# Nanobody variants against a SpoVT-AbrB domain-containing protein

Target, a SpoVT-AbrB domain-containing protein from Hyphomicrobiales: MKAGRPPSWNPVAHLNSEVWTDVLTLASKARVTFPPAIRQRLPWLRGGAKYLLAVSEPGRRAELLPWDPTGQQAIERVRAAIDAAEAPERDDLALAAMDRFVRLSLDDAGRTTLSAPLASHLDTEVDQRVRVVVRGPRLWLWSERRWEAGRAARIAILANAERG

Starting nanobody, numbered sequentially along the chain: QVQLQESGGGLVQPGGSLRLSCAASGDFFFLYNMGWYRQAPGHQRELVAVKDTVGRTKYTESVKGRFTISRDNARKMVYLQMNSLKPEDTAVYYCNAESIILRGLDPDEYDYWGQGTQVTVSS

A model of the two together, with the target as the first chain:
């Protein structure tokens, strides 16, 4: 019988207990499947959401929200904010909203297809791996390549805070 | 996901004026209700002014007619013009950004705060 290694102690486990992450592989035509582990952690995904709102964000990431009622309410507020904007800014904001906010359908197996604008934003044409991050009710996606490229910047944020 | 930085605080005599600025970093600034809050020593933080995503404003009663909130979405800036300052306005002033997207989704983390800027009104 070989002696086992002692369990390693993870000093950041208490800092990250609220965050869950995994890497998913896109199927053909940019299809992603959310496994039970993700669906169980998100109340709105457990509840059988059939549509999602995808919101493209800086850093080549997207946040996914339940469409009913959160996504619908968000789109109504976006429309109201655009309508209240002064010309000429209004047209630019409307065009930006068309690129940023995409509704996706989700089937009973937890599968959805990333629309072409979303797949382009996430930069998944060259890397079919998608990093999923869940914290509380919130869900984000990156391509794994973009997630890894941002690692040094995320580490530097903590180092800069220490220098105070 | 917004970072906020206030500036423009300082020492001013009663009856004077100050203009506070709040610079926001992050995307889609126009989707945030922007506000100013203040906290005096020994008091709870209180709302001063808010300007929502459609341009509506609300002020606490004690500052109406003296303070004006404004925002510049293109520059991602929020301002608080404070006129006719009184000693009771002495406080740390905080910029706040409330996400209209997150408000119905995340009951614990739907807004962001700046570090605050001190305003002191004394003779």
């Amino acid at each position: 019988m070989k002696a086992g290694r002692p369990p390693s102690w993870n000093p950041v486990a208490h800092l990250n207990s609220e965050v869950w992450t995994d890497v998913l592989t896109l199927a053909s035509k940019a299809r992603v499947t959310f496994p039970p582990a993700i669906r169980q952690r998100l109340p709105w995904l457990r509840g059988g959401a059939k549509y999602l709102l995808a919101v493209s964000e800086p850093g080549r990431r997207a946040e996914l929200l339940p469409w009913d009622p959160t996504g619908q309410q968000a789109i109504e507020r976006v429309r109201a904010a655009i309508d209240a904007a002064e010309a000429p800014e209004r047209d630019d904001l409307a065009l930006a909203a068309m690129d940023r906010f995409v509704r996706l359908s989700l089937d009973d197996a937890g599968r959805t297809t990333l629309s072409a604008p979303l797949a382009s934003h996430l930069d998944t044409e060259v890397d079919q791996r998608v990093r999923v991050v869940v914290r509380g009710p919130r869900l984000w996606l990156w391509s794994e390549r973009r997630w890894e490229a941002g690692r040094a910047a995320r580490i530097a944020i903590l180092a800069n805070a220490e220098r105070g | 996901q917004v970072q906020l930085q206030e500036s423009g605080g300082g020492l001013v005599q009663p009856g004077g004026s100050l203009r506070l600025s709040c610079a926001a970093s992050g995307d889609f600034f126009f989707l945030y209700n922007m506000g100013w809050y203040r906290q005096a020593p020994g008091h709870q933080r209180e709302l001063v002014a808010v300007k929502d995503t459609v341009g509506r404003t609300k002020y606490t009663e004690s500052v109406k007619g003296r303070f004006t909130i404004s925002r510049d979405n293109a520059r991602k800036m929020v301002y608080l013009q404070m006129n006719s300052l009184k000693p009771e306005d002495t406080a740390v002033y905080y910029c706040n950004a409330e996400s209209i997207i997150l408000r119905g989704l995340d009951p614990d983390e739907y807004d962001y705060w700046g570090q605050g800027t001190q305003v002191t009104v004394s003779s």

All structures and binding outcomes here are predictions from modeled complexes, not measurements.

## F30W + I101L

Problem: Is F30W + I101L predicted to bind better or worse than the starting design, our first incumbent?

Solution: Worse. In the incumbent, CDR1 Phe30 rests on target Leu93, and CDR3 Ile101 on target Leu65 and Ala74. The variant cannot be placed reliably. Tryptophan may be too bulky, but the two swaps cannot be judged separately here.

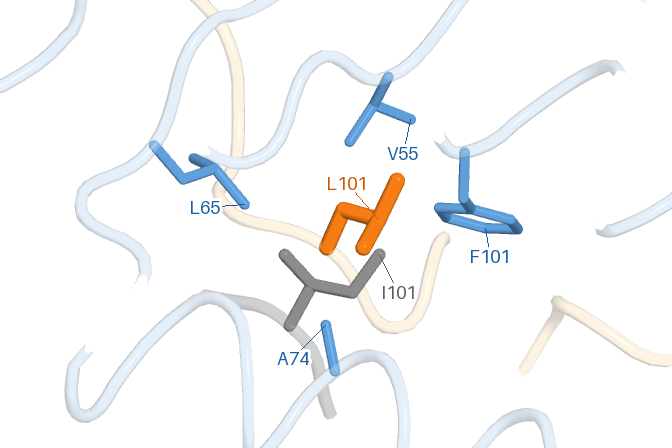
I101L near target Val55, Leu65, Ala74 and Phe101, with the old side chain gray, the new orange and target residues blue. Each close-up shows one of several predicted models, with close polar atoms joined by dashes; the text counts only contacts that most of the models share.

## L102V

Problem: Does L102V make the nanobody stick better in the model?

Solution: No, predicted binding worsens. CDR3 Leu102 lies against target Arg138, and with valine no dependable pose emerges. The shorter side chain, branched near the backbone, may fail to reach the target's strands.

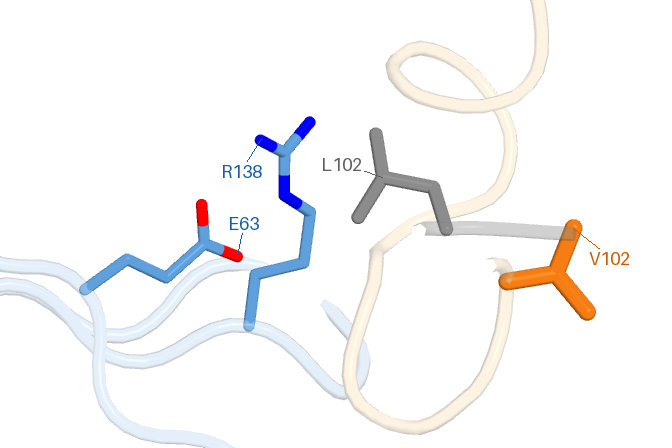
L102V laid onto the incumbent's pose, near target Glu63 and Arg138.

## D27Y + I101T

Problem: D27Y + I101T would impair predicted recognition. True?

Solution: True. CDR1 Asp27 touches target Pro58 and forms a salt bridge with target Arg100, while binder Ile101 makes nonpolar contacts. The variant's placement is uncertain. Removing the charge or putting polar threonine on a hydrophobic patch could be responsible.

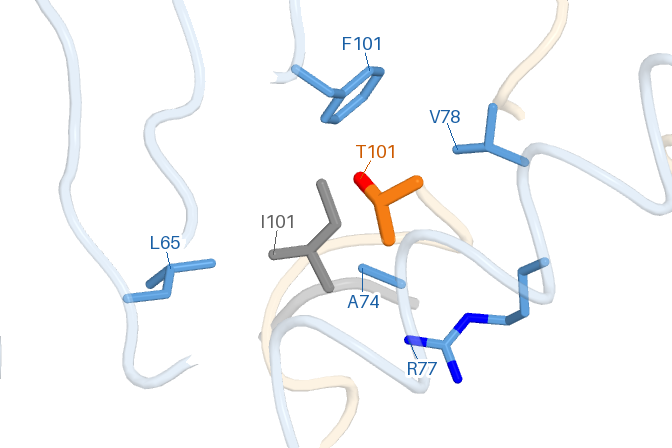
I101T near target Leu65, Ala74, Val78 and Phe101.

## I100L + L105I

Problem: Does I100L + L105I compromise modeled recognition?

Solution: Yes. In CDR3, Ile100 leans on target Arg77 and hydrogen-bonds to it through the backbone, while Leu105 meets target Pro66 and Pro137. The variant finds no convincing pose. Both swaps preserve size and hydrophobicity, suggesting that branching matters in at least one place.

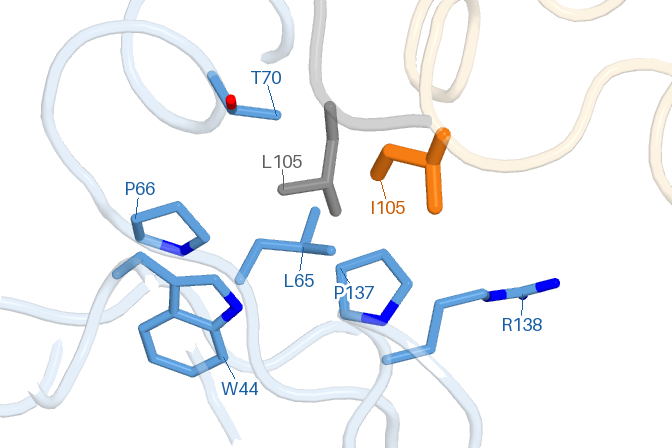
L105I near target Pro66, Pro137 and Arg138.

## L31I + D106G

Problem: Is L31I + D106G expected to compromise binding?

Solution: Yes. CDR1 Leu31 nestles against target Val78 and Phe101, and CDR3 Asp106 against target Pro137 and Arg138. No trustworthy arrangement remains. Isoleucine may fit the hydrophobic patch poorly, or glycine may loosen the loop.

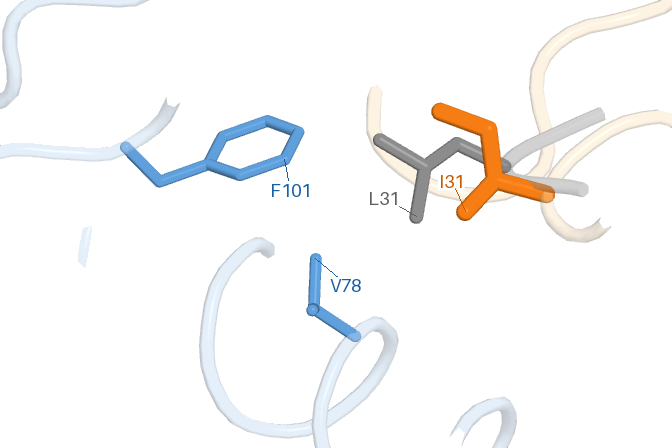
L31I beside target Val78 and Phe101.

## F28I + I101L

Problem: Does F28I + I101L leave predicted binding better or worse?

Solution: Neither; it looks about equal, so the incumbent stays. CDR1 Ile28 touches target Arg100 as phenylalanine does. Binder Leu101 keeps target Leu65 and Ala74 and adds Val55, while binder Glu109 gains a salt bridge to target Arg138. Leucine's tolerance here casts suspicion on F30W in the earlier pair.

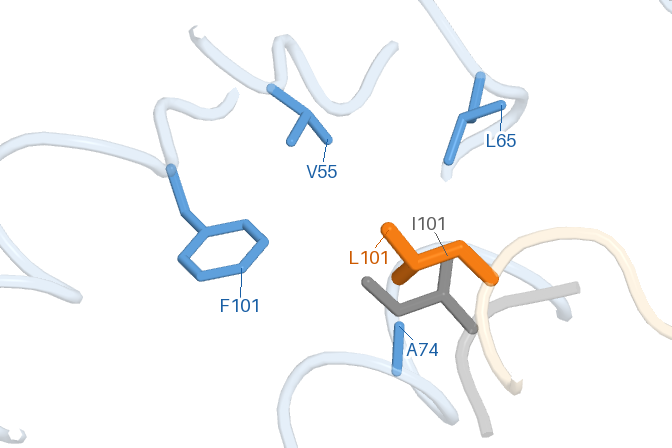
I101L among target Val55, Leu65, Ala74 and Phe101.

## D27Q + F28W

Problem: Does D27Q + F28W improve the modeled grip?

Solution: No, it stays roughly where it is, and neither swap is kept. Binder Gln27 still touches target Pro58 but loses the salt bridge to Arg100. Binder Trp28 retains target Arg100 and adds Ala96. Either the bridge matters little or the larger ring compensates.

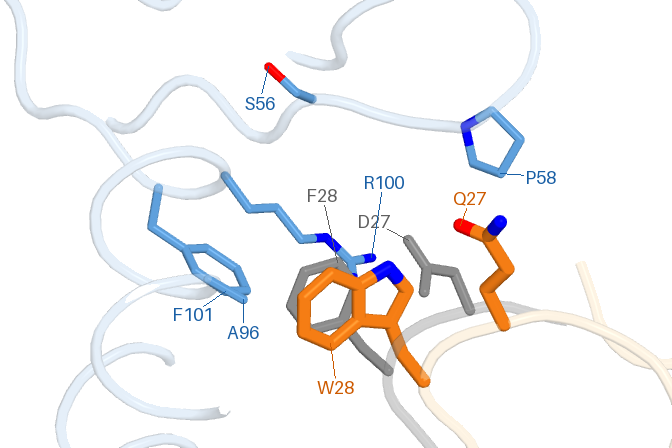
D27Q + F28W near target Pro58, Ala96 and Arg100.

## G104H + D106Q

Problem: G104H + D106Q would impair recognition in the model. True?

Solution: True. CDR3 Gly104 only grazes target Thr70, and binder Asp106 lies against target Pro137 and Arg138. The variant has no clear binding position. Histidine might crowd the loop, or glutamine might forfeit a helpful negative charge near arginine.

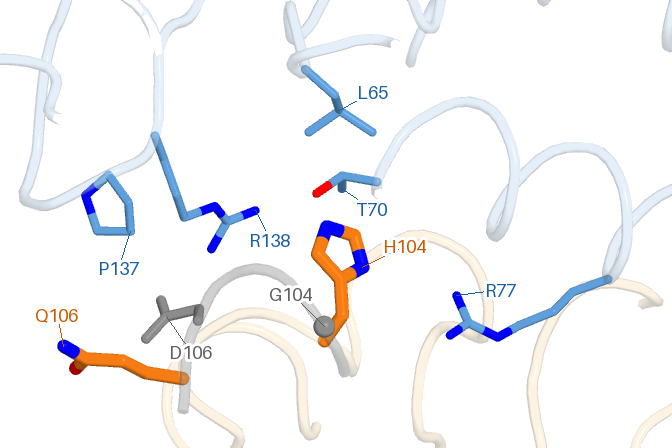
G104H + D106Q near target Thr70, Pro137 and Arg138.

## P107T

Problem: Does P107T compromise predicted recognition?

Solution: No, it improves, making this variant the incumbent. CDR3 Pro107 has no consistent contact, whereas threonine meets target Pro137, which binder Asp106 releases. Binder Phe30 gains target Ile82, binder Arg103 settles against target Arg77, and binder Glu109 bridges to target Arg138. Removing proline's backbone constraint plausibly lets the loop seat better.

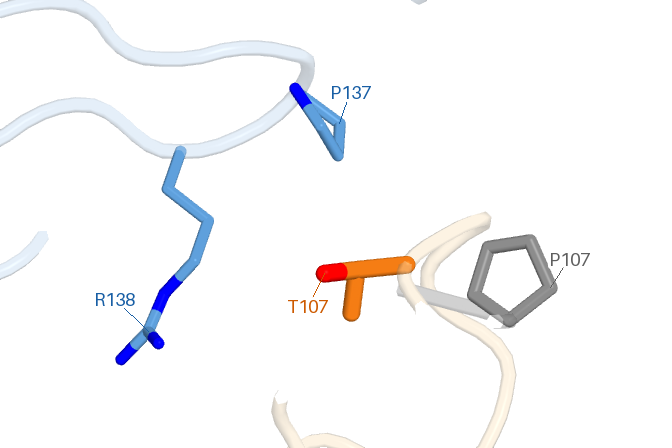
P107T beside target Pro137 and Arg138.

## I101L + E109G

Problem: Is I101L + E109G predicted to compromise binding?

Solution: Yes, severely. Binder Ile101 now touches target Ala74 and Phe101. CDR3 Glu109 forms salt bridges with target Arg135 and Arg138, plus a backbone hydrogen bond to the latter. The variant cannot be positioned with confidence. Since an earlier variant tolerates I101L, losing glutamate is the likelier cause, though this pair does not isolate it.

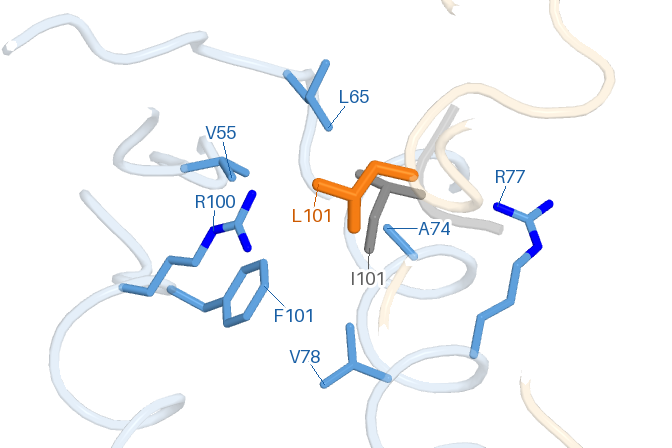
I101L near target Leu65, Ala74, Val78 and Phe101.

## G55N

Problem: Is G55N expected to bind better or worse than the incumbent?

Solution: Neither; binding looks about equal, and the swap is set aside. CDR2 Gly55 makes no lasting contact, and asparagine merely brushes target Ala84, apparently too lightly to matter.

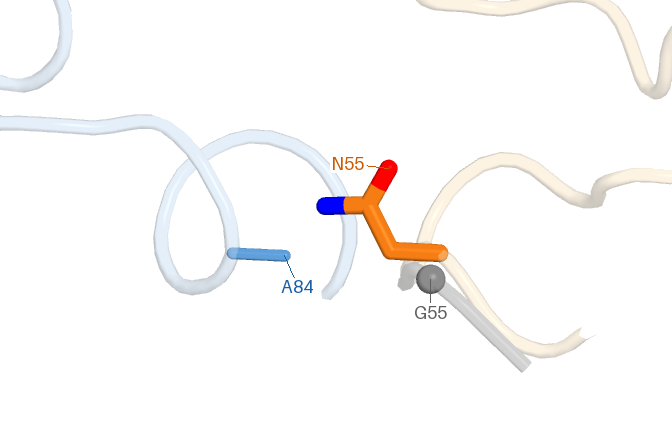
G55N near target Ala84.

## L102H + R103E

Problem: Does L102H + R103E make the nanobody stick better in the model?

Solution: Yes, predicted binding improves, and both swaps join the incumbent. Binder Leu102 only skims target Glu63, Leu65 and Arg138; histidine hydrogen-bonds to Glu63. CDR3 Arg103 faces a like charge in target Arg77; glutamate forms a salt bridge instead. Both changes plausibly help, though their shares are unknown.

The pose also shifts. Binder Ile101 trades target Ala74 for Val55, binder Tyr110 reaches target Arg138, and binder Leu105 leaves target Pro66 and Pro137.

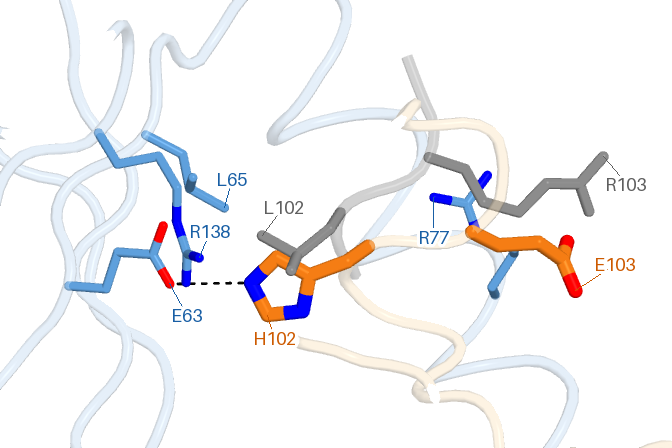
L102H + R103E with target Glu63, Leu65, Arg77 and Arg138.

## L31N

Problem: L31N would impair predicted recognition. True?

Solution: True, and by a wide margin. Binder Leu31 covers target Val78 and Phe101, and asparagine leaves no reliable pose. A polar amide probably suits this greasy patch poorly. As a lone swap, it points directly to position 31's importance.

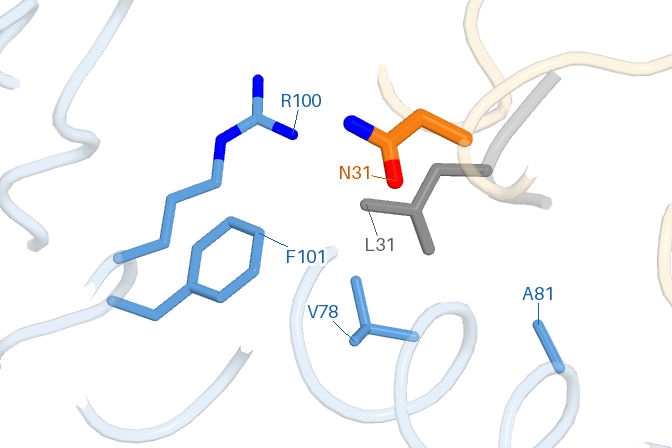
L31N laid onto the incumbent's pose, near target Val78, Ala81 and Phe101.

## G55N + S99D

Problem: Does G55N + S99D compromise modeled recognition?

Solution: No, it improves, and both swaps are carried forward. Binder Asn55 again just brushes target Ala84, while CDR3 position 99 has no stable contact as serine or aspartate. Binder His102 adds packing against target Glu63, and binder Ile101 loses target Val55.

These contacts do not clearly explain the gain. G55N alone is neutral in an earlier incumbent, which hints at S99D, perhaps acting through loop shape or charge.

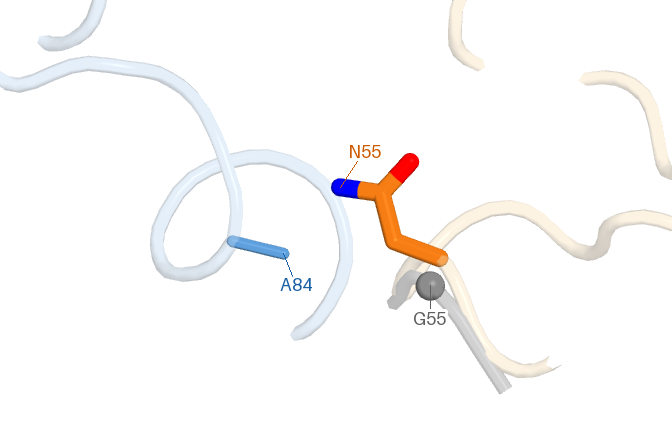
G55N beside target Ala84.

## F28Y

Problem: Is F28Y expected to compromise binding?

Solution: No, binding is intact but no better, so the incumbent stands. Binder Tyr28 lies against target Ala96 and Arg100 just as phenylalanine does, while binder Phe30 loses target Ala81. The added hydroxyl seems to offer little.

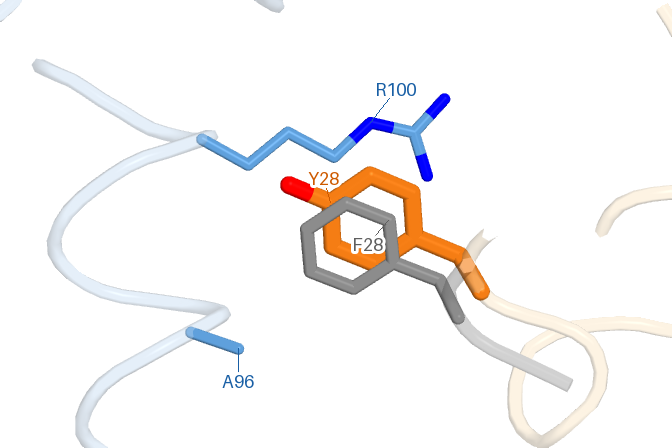
F28Y against target Ala96 and Arg100.

## V54Y + E103W

Problem: Does V54Y + E103W leave predicted binding better or worse?

Solution: Far worse. CDR2 Val54 sits on Ala80 and Ala84 of a target helix, and binder Glu103 pairs with target Arg77. No credible pose survives. Tyrosine may be too large for that close approach, and tryptophan cannot form the salt bridge; either could account for the drop.

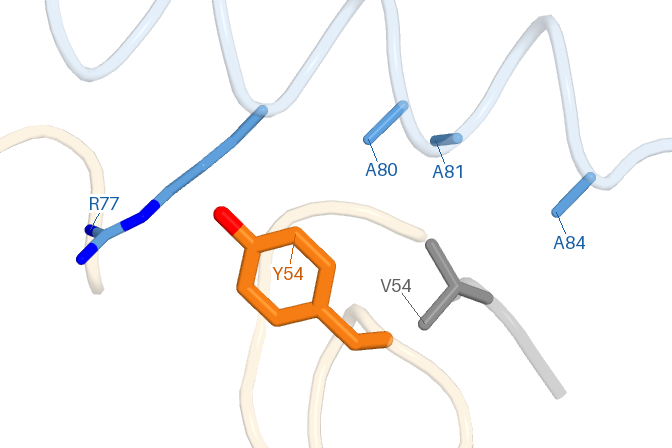
V54Y near target Arg77, Ala80, Ala81 and Ala84.

## L31K + H102F

Problem: Does L31K + H102F tighten binding in the model?

Solution: No, predicted binding becomes much worse. Binder Leu31 contacts target Val78 and Phe101, and binder His102 hydrogen-bonds to target Glu63. The variant's position is unresolved. Lysine brings charge to a hydrophobic patch, and phenylalanine cannot supply the hydrogen bond. L31N suggests that losing leucine could suffice.

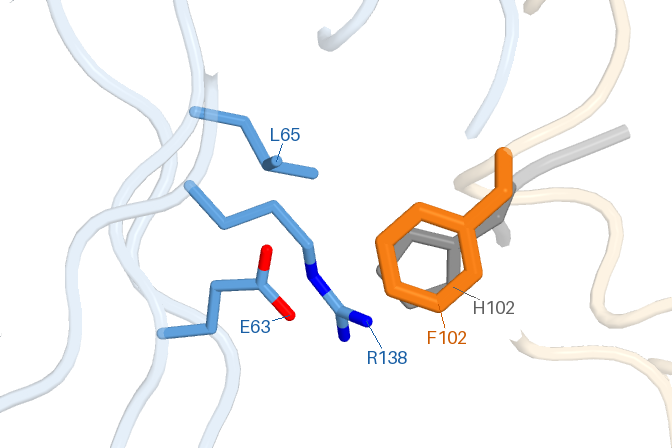
H102F near target Glu63, Leu65 and Arg138.

## What this target wants

The best design carries G55N + S99D + L102H + R103E + P107T. It is predicted to bind far better than the start, with moderate confidence in its interface.

Final nanobody: QVQLQESGGGLVQPGGSLRLSCAASGDFFFLYNMGWYRQAPGHQRELVAVKDTVNRTKYTESVKGRFTISRDNARKMVYLQMNSLKPEDTAVYYCNAEDIIHEGLDTDEYDYWGQGTQVTVSS

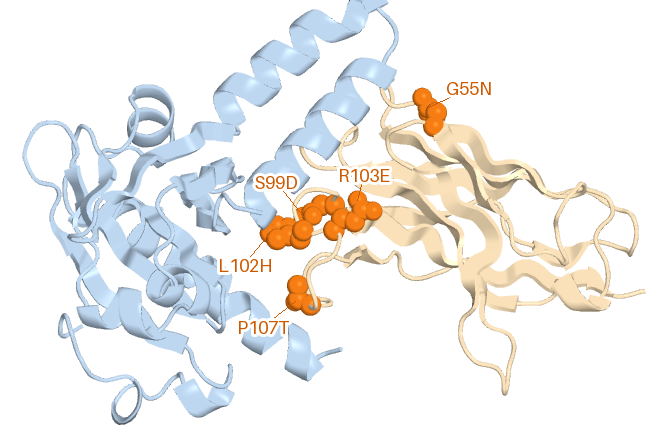
The final complex, with the target pale blue, the binder pale orange and side chains that differ from the start as orange spheres.

The predictions favor hydrophobic side chains along the target's helical face. Binder Leu31 covers target Val78 and Phe101, binder Phe30 meets target Ala81, Ile82 and Leu93, and compact binder Val54 fits target Ala80 and Ala84. Binder Ile100 and Ile101 add nonpolar contacts and backbone hydrogen bonds to target Arg77. Binder position 28 is forgiving, accepting several large side chains.

Around that core, the models favor complementary polar groups: binder His102 for target Glu63, binder Glu103 for target Arg77, and binder Glu109 for target Arg135 and Arg138. They also prefer threonine to proline at binder position 107, and accept Asn55 with Asp99 as a beneficial pair.

The clearest things to avoid are a polar residue at binder position 31 and valine at 102. On evidence from paired swaps only, the predictions also discourage extra bulk at binder positions 30 and 54, and removing the acidic side chains at 103, 106 and 109.